# A minibinder against acylphosphatase

We start with a 64-residue minibinder that lays one strand along an exposed strand of its target, an acylphosphatase from a Deltaproteobacteria bacterium, and rests two helices on the surface alongside. All structures here are models, and their binding is predicted, not measured.

Target: MRENDKKAFRFKVTGRVQGVAYRYYAQKKANELGVNGWIRNLSDGSVEGVVEGEEDAAIGFITWCKEGPRMAIVESIDIEPIEVEGFTEFSIKS

Starting design: EPVPPGFVRKGKWRASFPFLIYLARRLRDPGTSPRVRAFAREIVRRNRRLIEREFRRRGLPVPR

The two are predicted to dock like this:
């Protein structure tokens, strides 16, 4: 039953989101909320990733992503639901 | 203080159409938590014209 309640989303944030420790603070937030997935910088200056976990926690993570860390200026956040993959940690990819 | 041209104060939700469908389904589910319901209502509100147009075109129930 609990595994049928897990949700997963792909996200992409644009704006001043690289060089502001975005991925570091996203990982801290993910661990705080108990969600898994990954996050990486893209060559176009955006940040993308996947969040997977209990729906409330995953939505909470996405809500944080809209704000980001103090030095970030998030201009947009794109969200797409995806199939649960079974991540066991929240990792930072290069 | 005014925001300089070309800048946005803080984030802007851009929900994919599949995400809008996901949220609409969660709004119809009585088991959806209050936090998720409030989130879904806000995103639907910000995209109301798009939702009304595209859901009706596809025969999908338009969320309140």
């Amino acid at each position: 039953m609990r595994e049928n309640d897990k949700k997963a989303f792909r996200f992409k944030v644009t704006g001043r989101v690289q060089g502001v420790a975005y991925r570091y603070y996203a990982q801290k937030k993910a661990n705080e909320l108990g969600v898994n997935g990954w996050i990486r910088n893209l060559s176009d200056g955006s940040v993308e990733g996947v969040v997977e976990g209990e729906e409330d926690a995953a939505i909470g993570f996405i809500t944080w992503c809209k704000e980001g860390p103090r030095m970030a200026i998030v201009e947009s956040i794109d969200i797409e639901p995806i199939e649960v993959e079974g991540f066991t940690e929240f990792s930072i990819k290069s | 203080e005014p925001v300089p041209p070309g800048f946005v104060r803080k984030g802007k939700w851009r929900a994919s159409f599949p995400f809008l469908i996901y949220l609409a389904r969660r709004l119809r589910d009585p088991g959806t938590s209050p936090r998720v319901r409030a989130f879904a209502r806000e995103i639907v509100r910000r995209n109301r014209r798009l939702i009304e147009r595209e859901f009706r075109r596809r025969g999908l129930p338009v969320p309140r």

The binder's K12, R14 and S16 pair backbone to backbone with target E75, I77 and I79. Its W13, F19 and F39 cover a hydrophobic patch, while Y22, R26 and S33 meet the target's acidic E55 and D56. From here on, residues are the binder's unless I assign them to the target.

Mutant 1 is R14V/S16Y/F19W. Besides pairing strands, R14 forms a salt bridge with target D78 and S16 touches target E80; F19 lies on target F9, I79 and P81. This variant is predicted to associate far less readily than the start. W19 keeps those partners, but the pose shifts and positions 14 and 16 lose contact, suggesting that broken strand pairing is the cost.

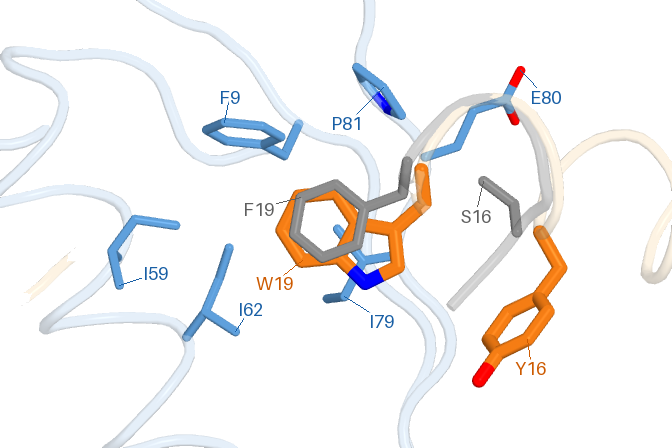
F19W and S16Y, old side chains gray and new ones orange, with target F9, I79, E80 and P81 in blue. Here and below, any dashes link polar atoms that lie close in one sampled model; some don't hold up in repeat predictions, and the text doesn't count them.

Mutant 2 is K12R/A24F. K12 bonds through its backbone to target E75 and I77; A24 has no steady contact. If these mutations go ahead, we expect the start to be roughly matched as a binder. R12 makes the same bonds and F24 finds no partner, so we keep the start.

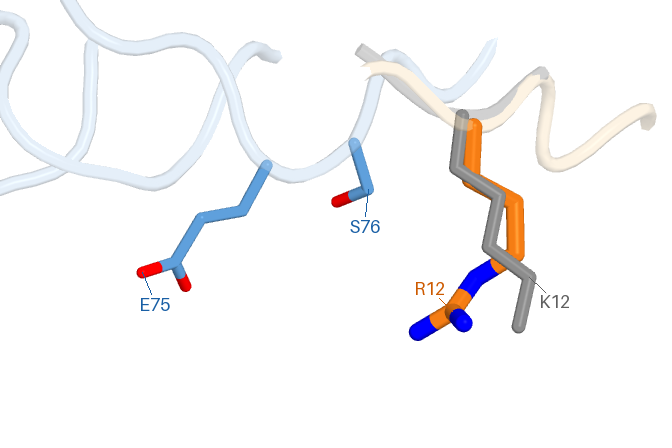
K12R beside target E75 and S76.

Mutant 3 is V8D/F19L/F39E. V8 grazes target E75, F19 covers the patch, and F39 rests on target I59. With these mutations, predicted binding is far less avid. L19 keeps its partners, and E39 reaches target T63 and K66, but placing a charge against target I59 may cost more than those polar contacts repay.

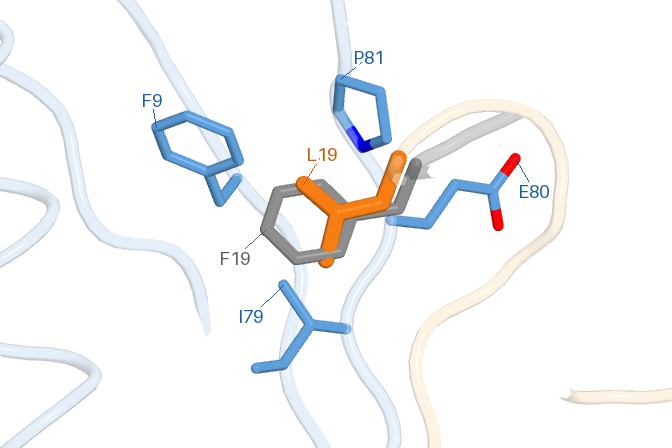
F19L with target F9, I79 and P81.

Mutant 4 is K10V/L27A. K10 brushes target A72 and V74, and L27 makes no lasting contact. What this pair does to predicted binding is strengthen it. Neither new residue holds the target, though F7 now meets target E80 and K12 bonds to the backbone of target V74, so the benefit may be indirect. We carry both mutations forward.

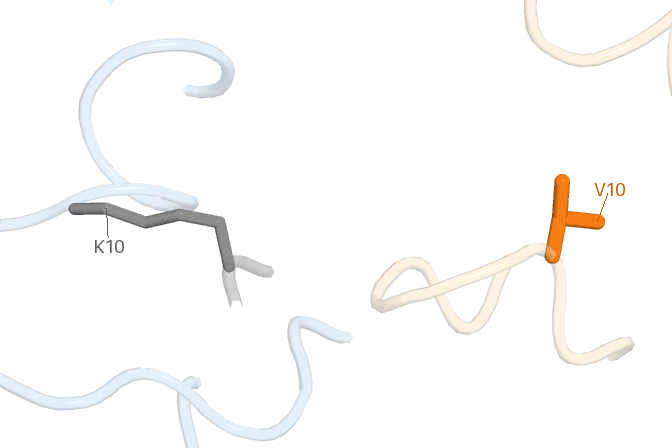
K10V, with the old binder laid onto the new pose and no target residue near enough to draw.

Mutant 5 adds K12R/A15L/R45E. K12 touches target K66, V74 and I77, A15 skims target I79, and R45 is off the interface. This variant is predicted to associate more readily than the best design so far. R12 gains a salt bridge to target E67, L15 settles against target I79, and W13 regains target I62. Fuller hydrophobic packing could explain the gain, though no mutation is isolated. We keep all three.

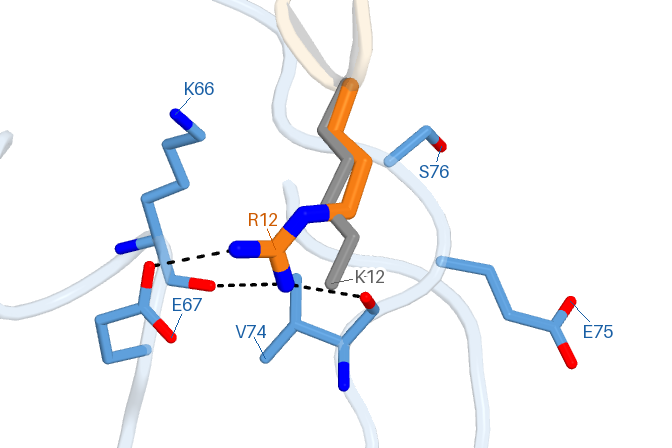
K12R among target K66, E67, V74 and E75.

Mutant 6 is R14L/R26G. These arginines form salt bridges with target D78 and E55, respectively. If we make the swap, the best design so far remains by far the better predicted binder. L14 preserves the strand pairing, but both bridges vanish, a likely cause; glycine may also loosen the first helix.

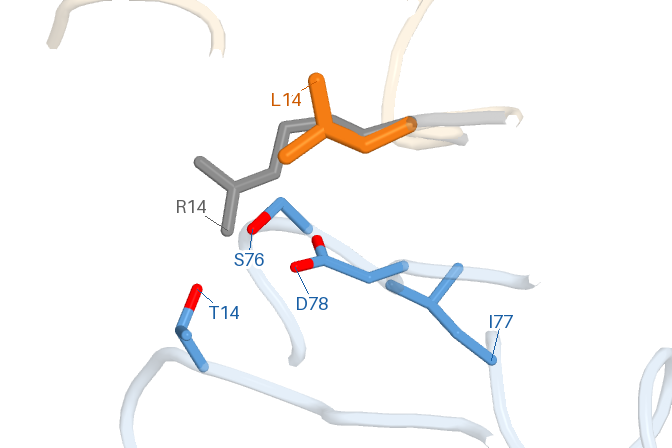
R14L near target S76, I77 and D78.

Mutant 7 is R26Y/F39M. R26 pairs with target E55, and F39 sits on target I59. With these changes, the models say, the binder may well bind less avidly. Y26 hardly reaches the target, and M39 moves to target I62. Either the missing bridge or the altered packing could be responsible.

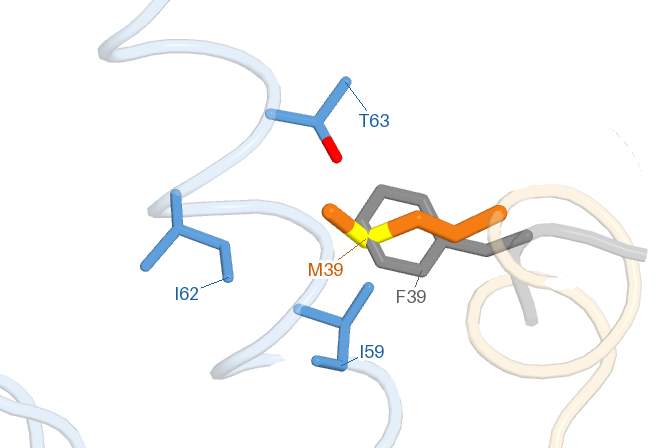
F39M with target I59, I62 and T63.

Mutant 8 is R12K/P61E. R12 bridges to target E67, while P61 has no steady partner. What this does to computed binding is leave it about as is. K12 loses the bridge but still bonds to target V74 and I77, hinting that the fifth mutant owes more to its other mutations. We stay with R12.

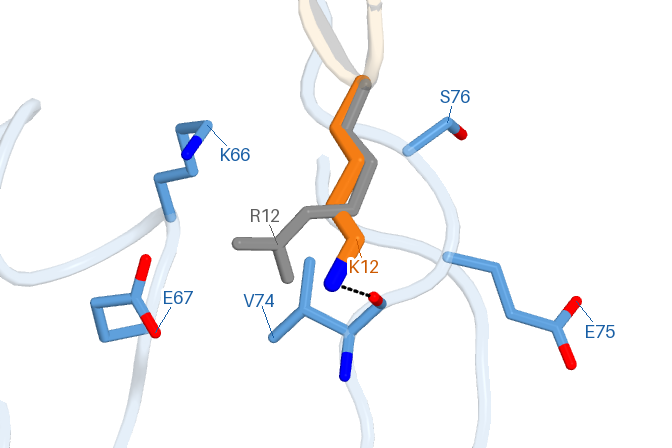
R12K beside target K66, E67 and V74.

Mutant 9 is R9P/F19I. R9 grazes target S76, and F19 lies on target F9, I79 and P81. The variant is predicted to associate about as readily as the best design so far, which stays. I19 keeps all three partners, and R35 gains a bridge to target D56. Apparently position 19 can manage without a ring.

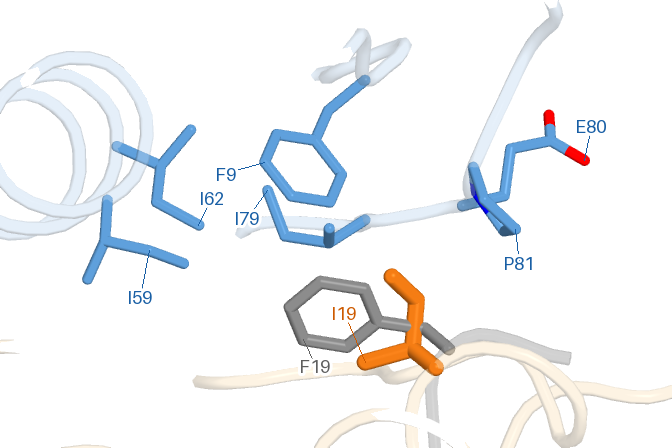
F19I against target F9, I79, E80 and P81.

Mutant 10 is R9L/W13R/F19Y. R9 and F19 sit as just described, and W13 nestles among target I62, K66, I77 and I79. If these go in, we expect a far poorer binder. The pose shifts, R13 holds nothing steadily, and Y19 trades target P81 for target I62. Arginine probably suits the tryptophan's greasy, lysine-flanked site badly.

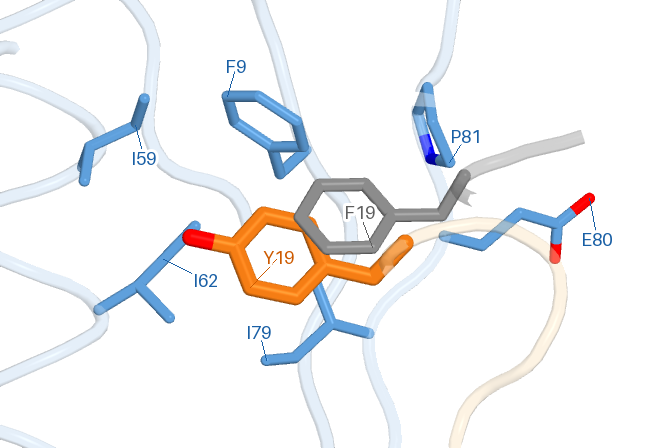
F19Y with target F9, I62, I79 and P81.

Mutant 11 is P18V/F19L/S33Y. P18 and F19 share target P81, and S33 hydrogen-bonds to target D56. With this trio, the modelled binder may well hold less avidly. V18 and L19 keep their partners, but Y33 loses the hydrogen bond, and W13, Y22 and R26 each shed some packing. Those losses may add up.

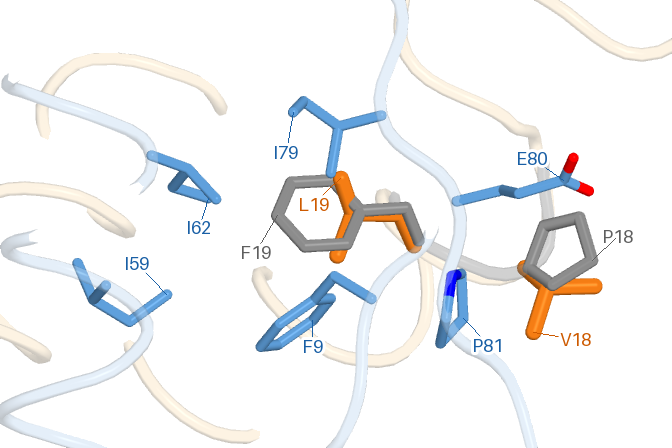
F19L and P18V near target F9, I79 and P81.

Mutant 12 is W13I/V36N. W13 spans the target's helix and strand, and V36 touches target E55, D56 and I59. What these do to predicted binding is weaken it greatly. I13 misses target I62 and I79, and N36 retains only target I59, so lost hydrophobic coverage is the likely reason.

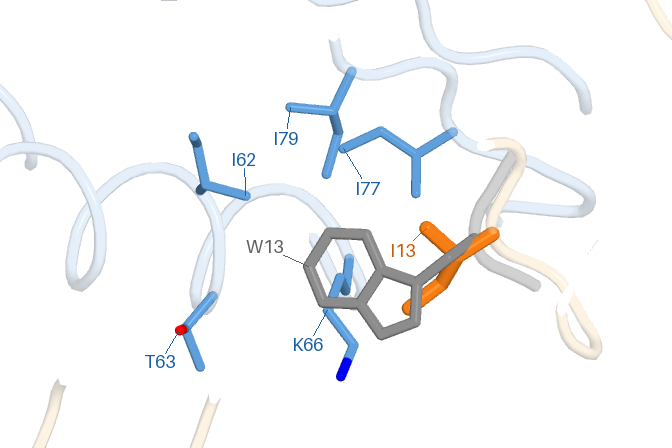
W13I among target I62, K66, I77 and I79.

Mutant 13 is F19A/V36F. F19 covers the patch, while V36 leans on the target's helix. This variant is predicted to associate far less readily. A19 loses target F9 and I79, and F36 loses target D56. Alanine is probably too small, although the bulkier F36 may contribute.

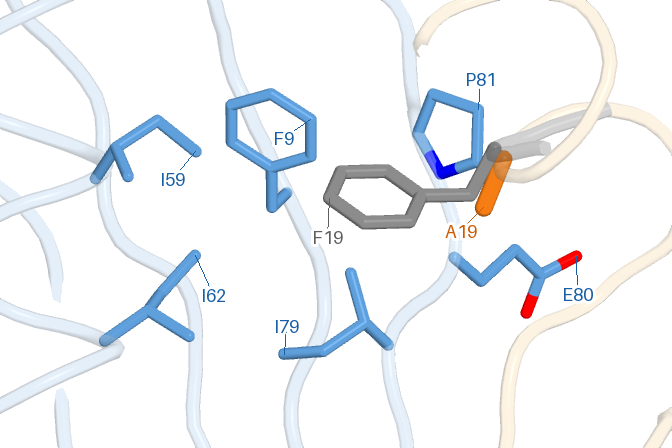
F19A with target F9, I79 and P81.

Mutant 14 is F7L/R9L. F7 lies across target D78 and E80, and R9 brushes target S76. If we proceed, the best design so far is still the better predicted binder. L7 reaches only target D78, and L9 has no steady contact, so the ring's breadth may matter.

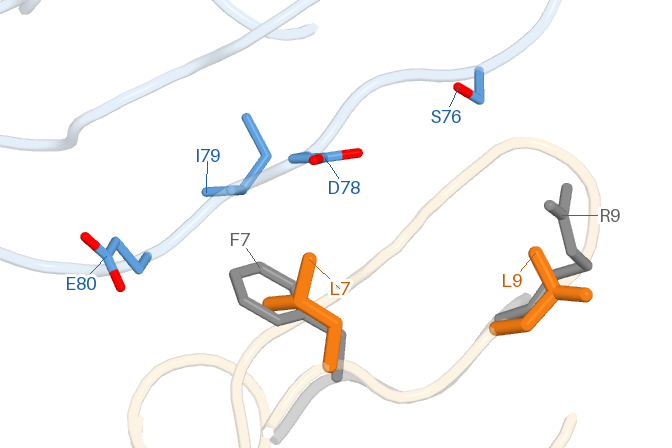
F7L and R9L beside target S76, D78 and E80.

Mutant 15 is F7M/F19L/F39M. These rings touch target E80, F9 and I59, respectively, among other contacts. With all three replaced, we expect less avid binding. L19 and M39 keep their partners, but M7 misses target E80. That echoes the previous mutant, without singling out position 7.

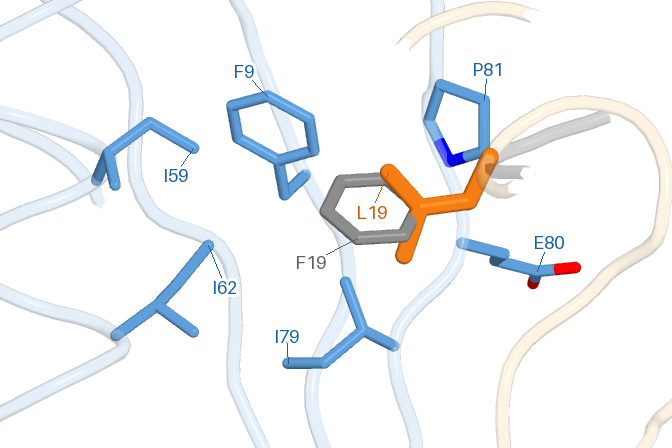
F19L near target F9, I59, I79 and P81.

Mutant 16 is F7I/R14Q. Both original residues touch target D78, R14 through a salt bridge. What the pair does to computed binding is weaken it. I7 loses contact, while Q14 keeps the strand pairing and hydrogen-bonds to target S76 and D78. The missing ring, the missing charge or both could explain it.

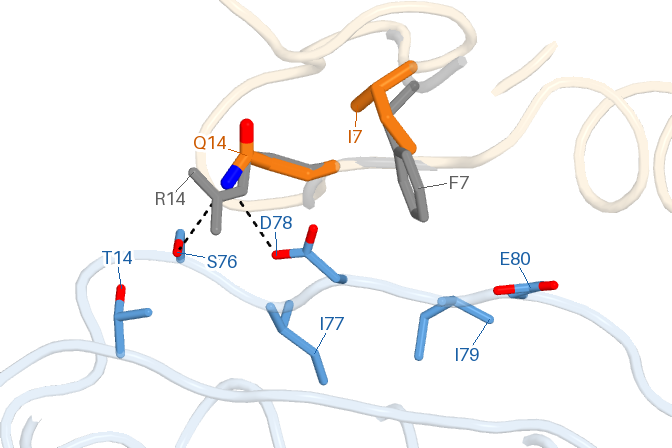
R14Q and F7I with target S76, D78 and E80.

Mutant 17 is R12K/P18E/V36M. R12 bridges to target E67, P18 meets target P81, and V36 touches the target's helix. The variant is predicted to associate about as readily as the best design so far, which we keep. The bridge goes, but E18 still meets target P81 and M36 holds target E55 and I59, suggesting tolerant positions.

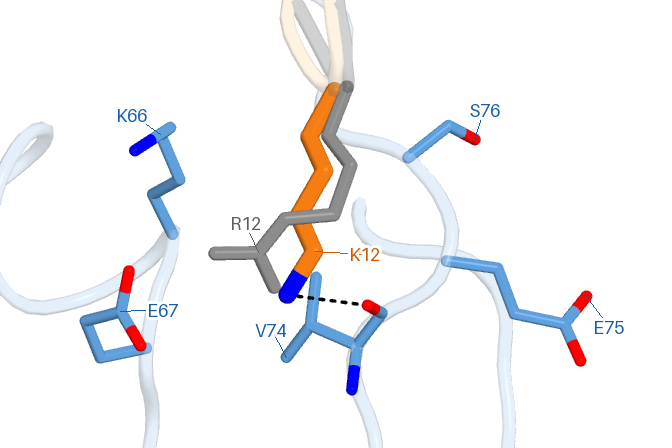
R12K near target K66, E67 and V74.

Mutant 18 is R12Q/P18M, again changing the neighbors of target E67 and P81. If it goes ahead, we expect the best design so far to be roughly matched. Q12 preserves the bonds to target V74 and I77, and M18 rests on target P81, so charge at position 12 seems dispensable. Neither mutation is kept.

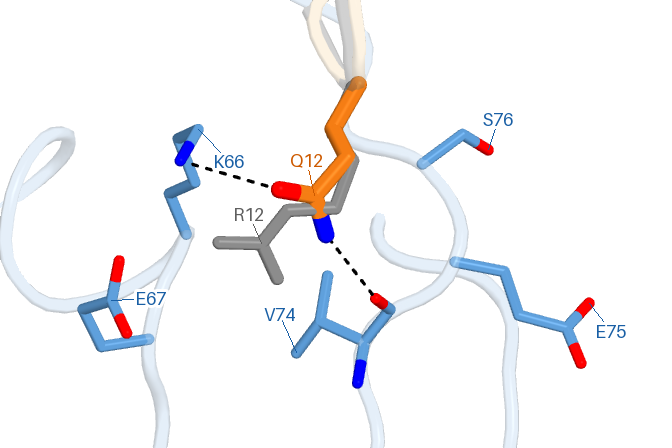
R12Q with target K66, E67 and V74.

The best design overall is therefore mutant 5, carrying K10V/K12R/A15L/L27A/R45E. It is predicted to bind far better than the start, with a confidently modelled interface.

Final design: EPVPPGFVRVGRWRLSFPFLIYLARRARDPGTSPRVRAFAREIVERNRRLIEREFRRRGLPVPR

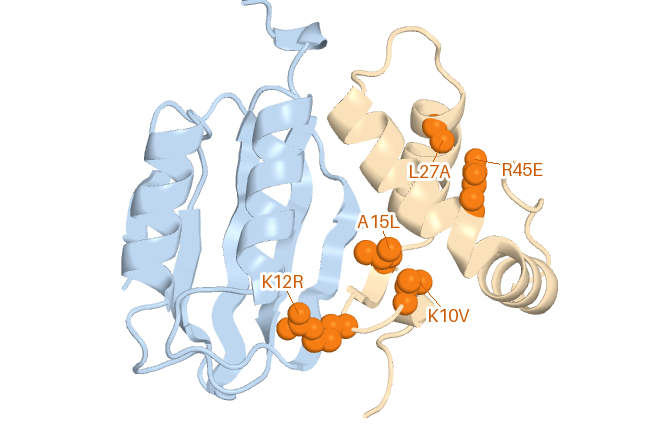
The final complex, target pale blue and binder pale orange, with side chains that differ from the start as orange spheres.

So what does this target want? The predictions favor intact backbone pairing from binder positions 12, 14 and 16 to target I77 and I79, with hydrophobic packing beside it: tryptophan at 13, probably leucine at 15, phenylalanine or isoleucine at 19, and phenylalanine at 7 and 39. Around that core, they favor arginines at 14 and 26 facing target D78 and E55, serine at 33, and valine or methionine at 36. Positions 12 and 18 accept several side chains.

Because the mutations come in groups, these preferences are inferences. With that caution, the predictions favor leaving the strand pairing and those two salt bridges intact, and avoiding much smaller side chains at 13 and 19 or charged ones on the hydrophobic patch.